Researcher: A tryptophan sits among the strands of our site on the target, a Mucilaginibacter protein containing a transcription elongation factor GreA/GreB C-terminal domain.

The target sequence is: MRTIPLILTKEEYKLLTDQYESVTTPVFNKQKLFQELKDAKIVGPQSMPLNVVSSNSDVLIWNINKNQTFSISIVAEDSPERGTNKIRVTDPIVVALLGYPAGAMTEWEMKDGINKFKVISVGQGRVDDALAGHHRS

The starting minibinder is: PRYWSSYKEWFLRYLYRLLENFNDSEERARFLRQVLEVFKDMSPEELRQLLEAFIRQFAFASQ

In silico complex, binder last:
Amino acid sequence: MRTIPLILTKEEYKLLTDQYESVTTPVFNKQKLFQELKDAKIVGPQSMPLNVVSSNSDVLIWNINKNQTFSISIVAEDSPERGTNKIRVTDPIVVALLGYPAGAMTEWEMKDGINKFKVISVGQGRVDDALAGHHRS
Amino acid sequence: PRYWSSYKEWFLRYLYRLLENFNDSEERARFLRQVLEVFKDMSPEELRQLLEAFIRQFAFASQ
Repeated sequence: MRTIPLILTKEEYKLLTDQYESVTTPVFNKQKLFQELKDAKIVGPQSMPLNVVSSNSDVLIWNINKNQTFSISIVAEDSPERGTNKIRVTDPIVVALLGYPAGAMTEWEMKDGINKFKVISVGQGRVDDALAGHHRS
Repeated sequence: PRYWSSYKEWFLRYLYRLLENFNDSEERARFLRQVLEVFKDMSPEELRQLLEAFIRQFAFASQ
């Protein structure tokens, strides 16, 4: 699978570098982060493309291995926002997708193994209950 | 294949109706454009799998 240059803010770049340096990060993920961060493009927040997953994005994601879609609203670690789909920027799923544009596909090792994720859509600051309201029992 | 085109049209109609819940018409349009660009690069098999995933999700969330 071809790697693409991530587009990151300085804060996001630091977050991913911290993950790369963490002793708990799986080797598979470290190897991917090394290649991604090597060629990453650093931009200011005002220059972040609207279709790129960032620290305040609403993201529609397809887990291809499980054939499931789900939506997350990414929030800063110190955000007062709470909710079932409010996912902190340090969560593994966010770390896997940060800096990728809509349409991108990447692999990430989760607790249940390596999963392929495709970014279907990126929006800014929205929670769509119809799309995010996946009911599980 | 022809079923591939039918899946695209049917899926876009479903997405459009769900997006009526968005407050911002420009955000709805941007969402649809992004989905269309993603669809362009997908094989018929991938589109079928994604459509099935969305149908499952929407069937449970349509209350």

Modeller: All structures and outcomes here are computed, not measured. The starting binder has no reliable placement on the target. Each candidate is compared with the parent sequence, meaning the best design so far.

Researcher: What does Q34N do, in the binder's second helix?

Modeller: It ranks lower. Neither glutamine nor the shorter asparagine gives a dependable pose, so contacts cannot explain why.

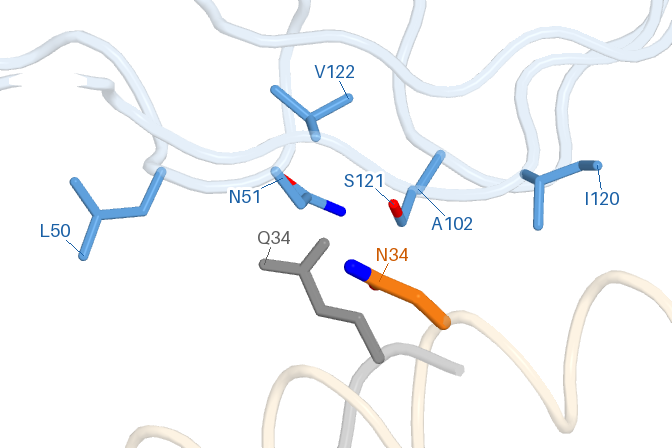
Q34N near target Asn51 and Ser121, with the old side chain gray, the new one orange and target residues blue. Only one of the repeated predictions is pictured each time, with dashes for its possible hydrogen bonds; the description keeps to bonds found in a majority of the models.

Researcher: And F54I, in the third helix?

Modeller: The rank is about the same, so the parent sequence stays. A pose emerges, but the isoleucine only grazes target Thr69.

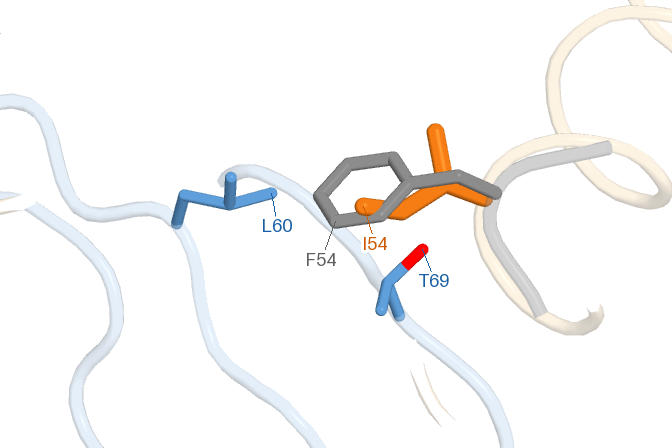
F54I beside target Leu60 and Thr69.

Researcher: What about a long, charged side chain, with Q34R?

Modeller: That is a predicted loss. The placement remains uncertain, and so does the cause.

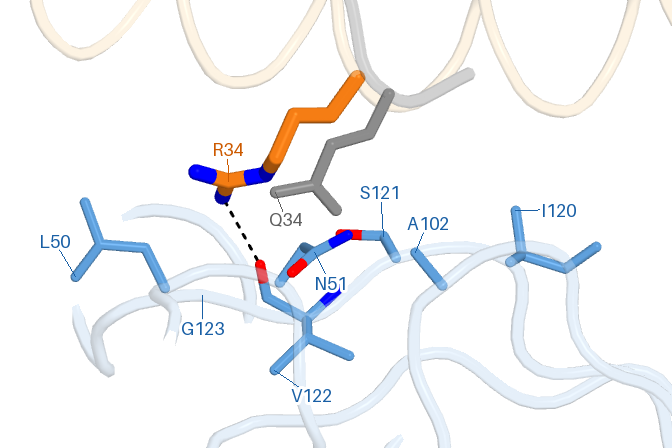
Q34R near target Asn51, Ala102 and Ser121.

Researcher: How does F54L fare?

Modeller: It ranks higher and becomes the parent sequence. The binder now has a defined pose, with its Leu54 against target Leu60 and Thr69. Leucine may fit this largely nonpolar spot better than a bulky ring or isoleucine, which branches nearer the backbone.

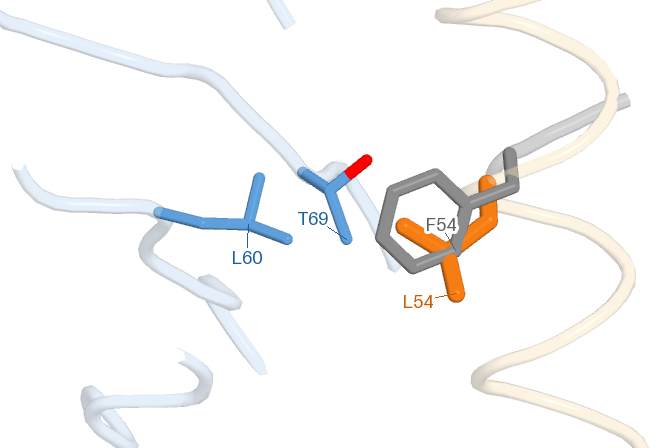
F54L with target Leu60 and Thr69.

Researcher: What if Q34G removes that second-helix side chain?

Modeller: The candidate ranks lower. Binder Gln34 hydrogen-bonds to target Ser121 and the backbone of Val122, whereas glycine leaves no reliable pose and tends to destabilize helices. Since asparagine and arginine also rank lower, glutamine's reach and neutral amide may both matter.

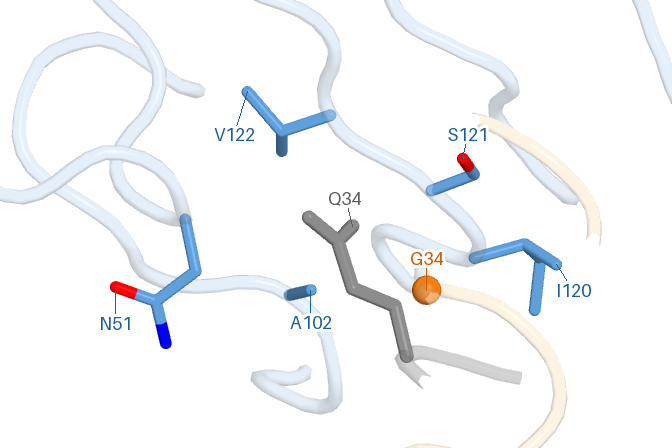
Q34G near target Ser121 and Val122.

Researcher: And V35A, next door?

Modeller: A predicted gain, and it is carried forward. Valine brushes target Ile120, while alanine lightly touches both Ile120 and Ser121. The pose shifts: binder Phe31 gains a backbone hydrogen bond to target Ser121 and packing against Val122 and Gly123, although binder Gln34 loses its bond to that serine. The smaller side chain perhaps lets the helix settle differently along the strand.

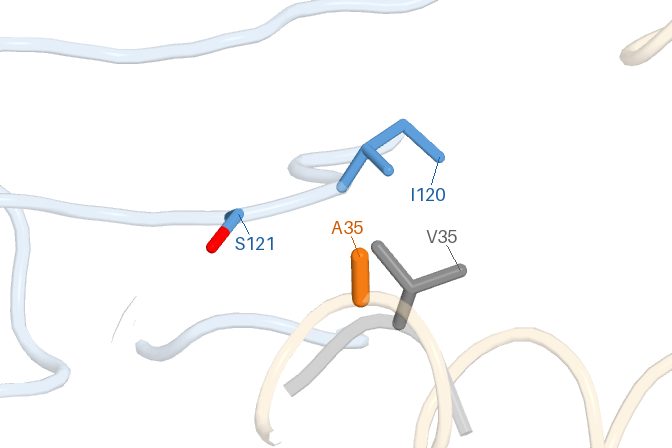
V35A beside target Ile120 and Ser121.

Researcher: What happens with F31M, in the same helix?

Modeller: It ranks higher and joins the parent sequence. Methionine keeps the backbone bond to target Ser121 and the packing from Ser121 to Gly123, and also reaches Asp58. Its flexible chain may follow this surface better than a rigid ring. Elsewhere, binder Phe39 settles against target Ile120, while binder Gln34 and Leu54 lose packing on target Ser121 and Leu60, respectively.

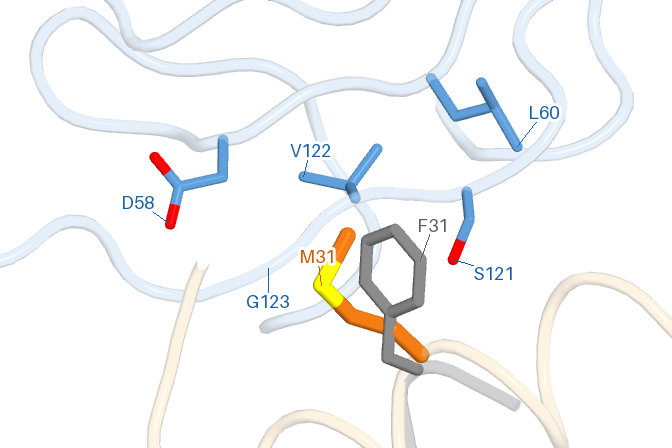
F31M among target Asp58, Ser121, Val122 and Gly123.

Researcher: And E27T, earlier in that helix?

Modeller: There is little change, and it is not kept. Threonine loses glutamate's packing against target Gln124 but still bonds to its backbone and contacts Gly123, suggesting the negative charge is dispensable.

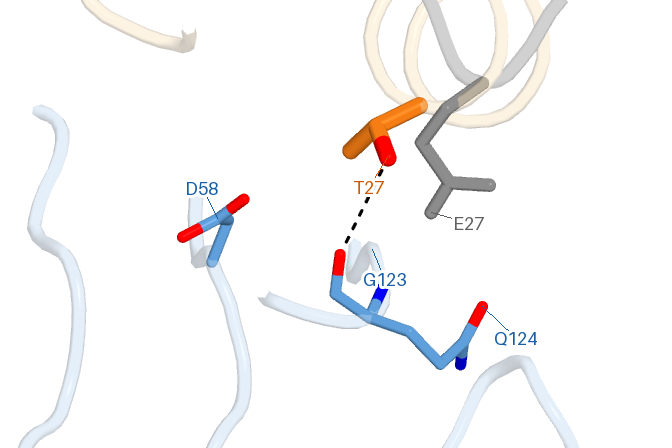
E27T near target Gly123 and Gln124.

Researcher: What about L18A in the first helix together with F39L in the second?

Modeller: The pair brings a predicted gain, and both are kept. Binder Leu18 has no lasting contact, but alanine there meets target Leu60 and hydrogen-bonds through its backbone to Ser71. Binder Leu39 only skims target Ile120, where phenylalanine packs.

Binder Leu19 also gains target Leu60, and binder Gln34 recovers its bond and packing with target Ser121. In exchange, binder Ala53 loses contacts with target Gln68 and Thr69, and binder Gln57 its bond to target Ser71. Less bulk may allow a closer fit, but neither substitution can be credited alone.

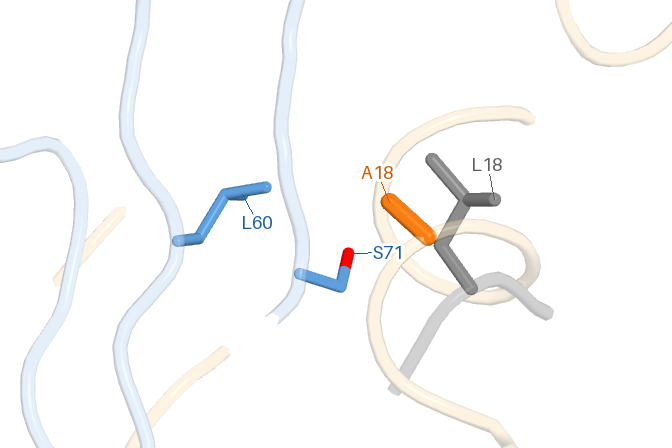
L18A beside target Leu60 and Ser71.

Researcher: How does E26R do, reversing a charge in the second helix?

Modeller: It ranks about level and is left out. Neither side chain engages the target consistently.

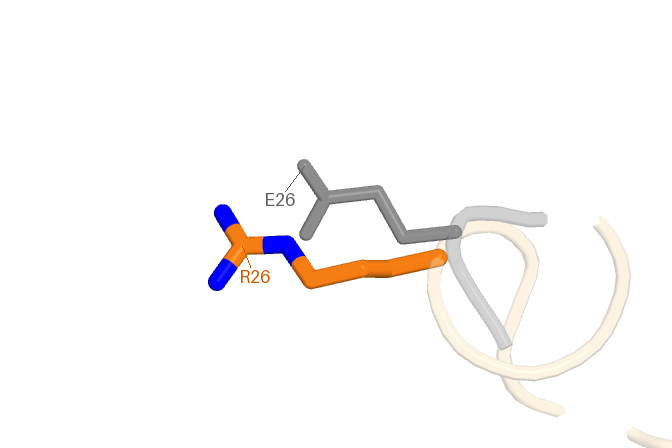
E26R, with no target residue close enough to draw.

Researcher: And N21A, in the loop after the first helix?

Modeller: The ranking hardly moves, so asparagine stays. It has no regular target partner, and alanine only brushes target Ser71 and Asn85. Added packing between binder Ala53 and target Gln68 brings no evident benefit.

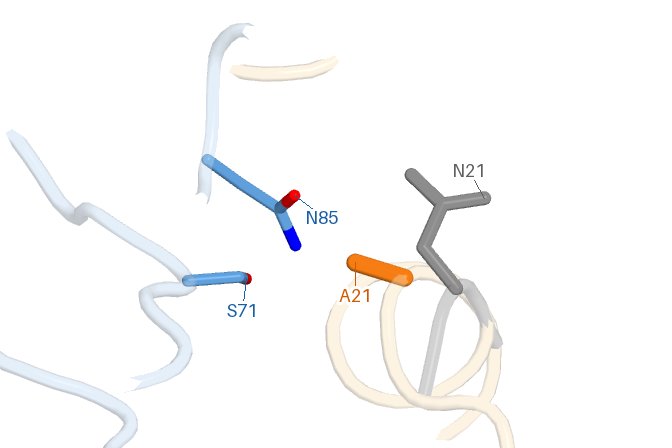
N21A near target Ser71 and Asn85.

Researcher: What does F22Y do in that loop?

Modeller: It causes a large predicted loss. Phenylalanine lies against target Asp58, Ser71 and Ile72, while tyrosine retains only Asp58. Binder Leu19 loses target Leu60 and binder Gln34 loses target Ser121, though binder Ala53 gains target Gln68. The added hydroxyl may lack room or be costly to bury, unsettling the wider interface.

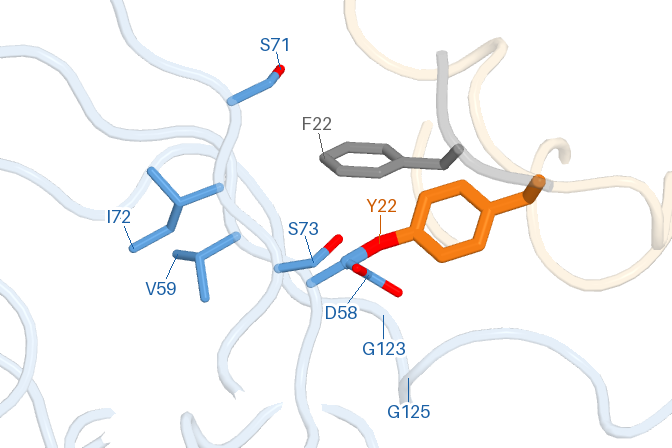
F22Y among target Asp58, Ser71 and Ile72.

Researcher: And S6R, in the first helix?

Modeller: Essentially a tie, so the parent sequence stands. Neither serine nor arginine makes a persistent target contact.

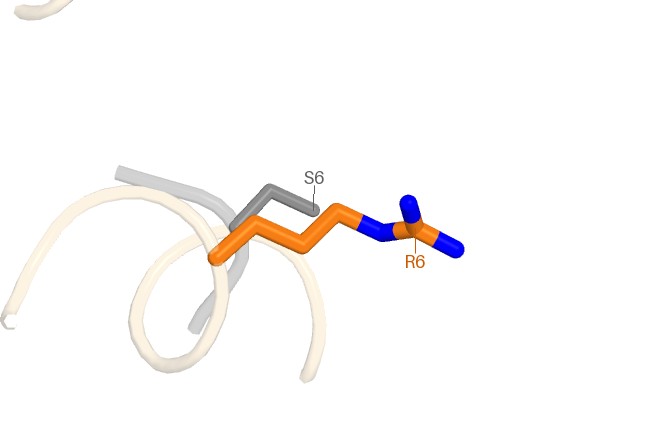
S6R, with no target residue near enough to show.

Researcher: What about L15V, further along?

Modeller: This candidate ranks much like its parent and is not adopted. Either side chain just grazes target Leu60. Binder Ala53 gains packing on target Gln68 and a backbone bond to Thr69, and binder Leu54 regains target Leu60, so extra contacts need not raise the rank.

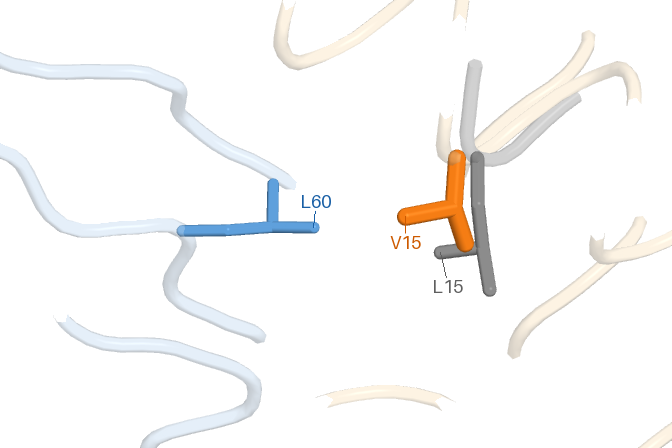
L15V beside target Leu60.

Researcher: How does A53H fare, in the third helix?

Modeller: It ranks far lower. Alanine rests on target Asn67, and histidine adds a bond to that residue's backbone and packing on Gln68. Binder Tyr14 and Arg30 also gain bonds, to target Thr69 and the target Leu50 backbone. But binder Ala18 loses its bond to target Ser71, and binder Leu19 and Phe22 lose target Leu60 and Ile72, respectively. The larger side chain may lever the binder away from contacts that matter more.

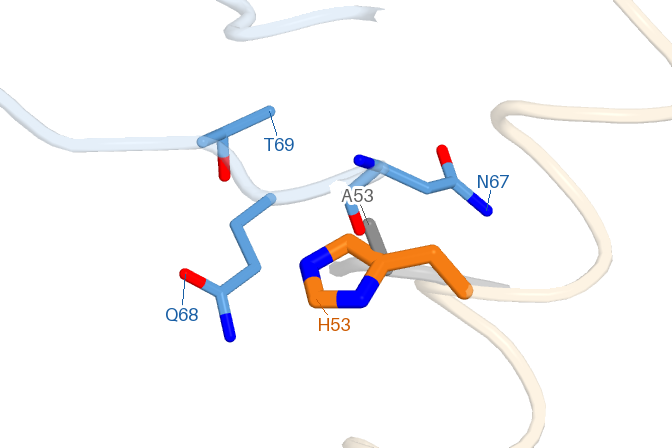
A53H beside target Asn67, Gln68 and Thr69.

Researcher: And L19A, in the first helix?

Modeller: The predicted loss is large. Leucine packs against target Leu60, whereas alanine has no stable contact. Binder Ala18 loses that target leucine too, and new packing between binder Glu27 and target Gly123 does not compensate. Leucine's nonpolar bulk probably anchors this patch.

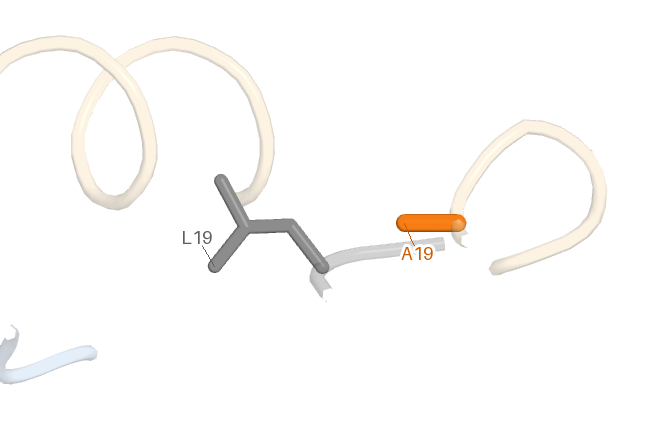
L19A, with the old binder laid onto the new pose and no target residue close enough to draw.

Researcher: Which design is best overall?

Modeller: The one carrying L18A, F31M, V35A, F39L and F54L, which ranks far higher than the start and has a confidently predicted interface.

Its sequence is: PRYWSSYKEWFLRYLYRALENFNDSEERARMLRQALEVLKDMSPEELRQLLEALIRQFAFASQ

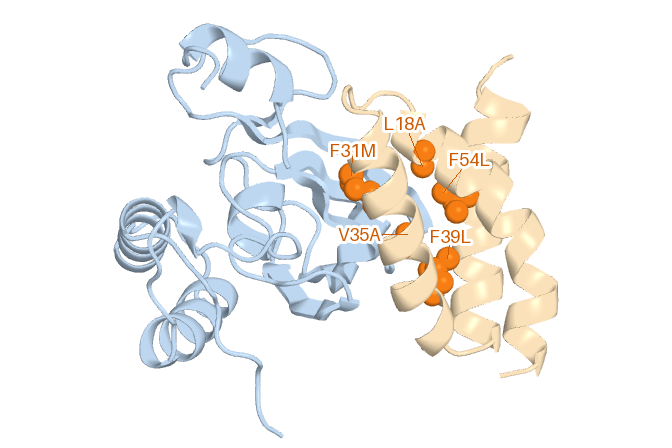
The whole final complex, with the target pale blue, the binder pale orange and side chains that differ from the start as orange spheres.

Researcher: What does this target want from a binder?

Modeller: The predictions favor well-fitted nonpolar side chains across its strands: binder Leu19 on target Leu60, binder Phe22 on target Asp58, Ser71 and Ile72, flexible binder Met31 along target Ser121 to Gly123, and binder Leu54 on target Thr69. The target's tryptophan, Trp62, is covered by binder Met42, Gln49 and Leu50, though no substitution tests them.

They also favor glutamine at binder position 34 for hydrogen bonds to target Ser121 and Val122, alanine at 35, and smaller residues at 18 and 39 as a pair. On the binder, they argue against replacing Gln34 with asparagine, arginine or glycine, and most strongly against adding a hydroxyl to Phe22, enlarging Ala53 to histidine or trimming Leu19 to alanine.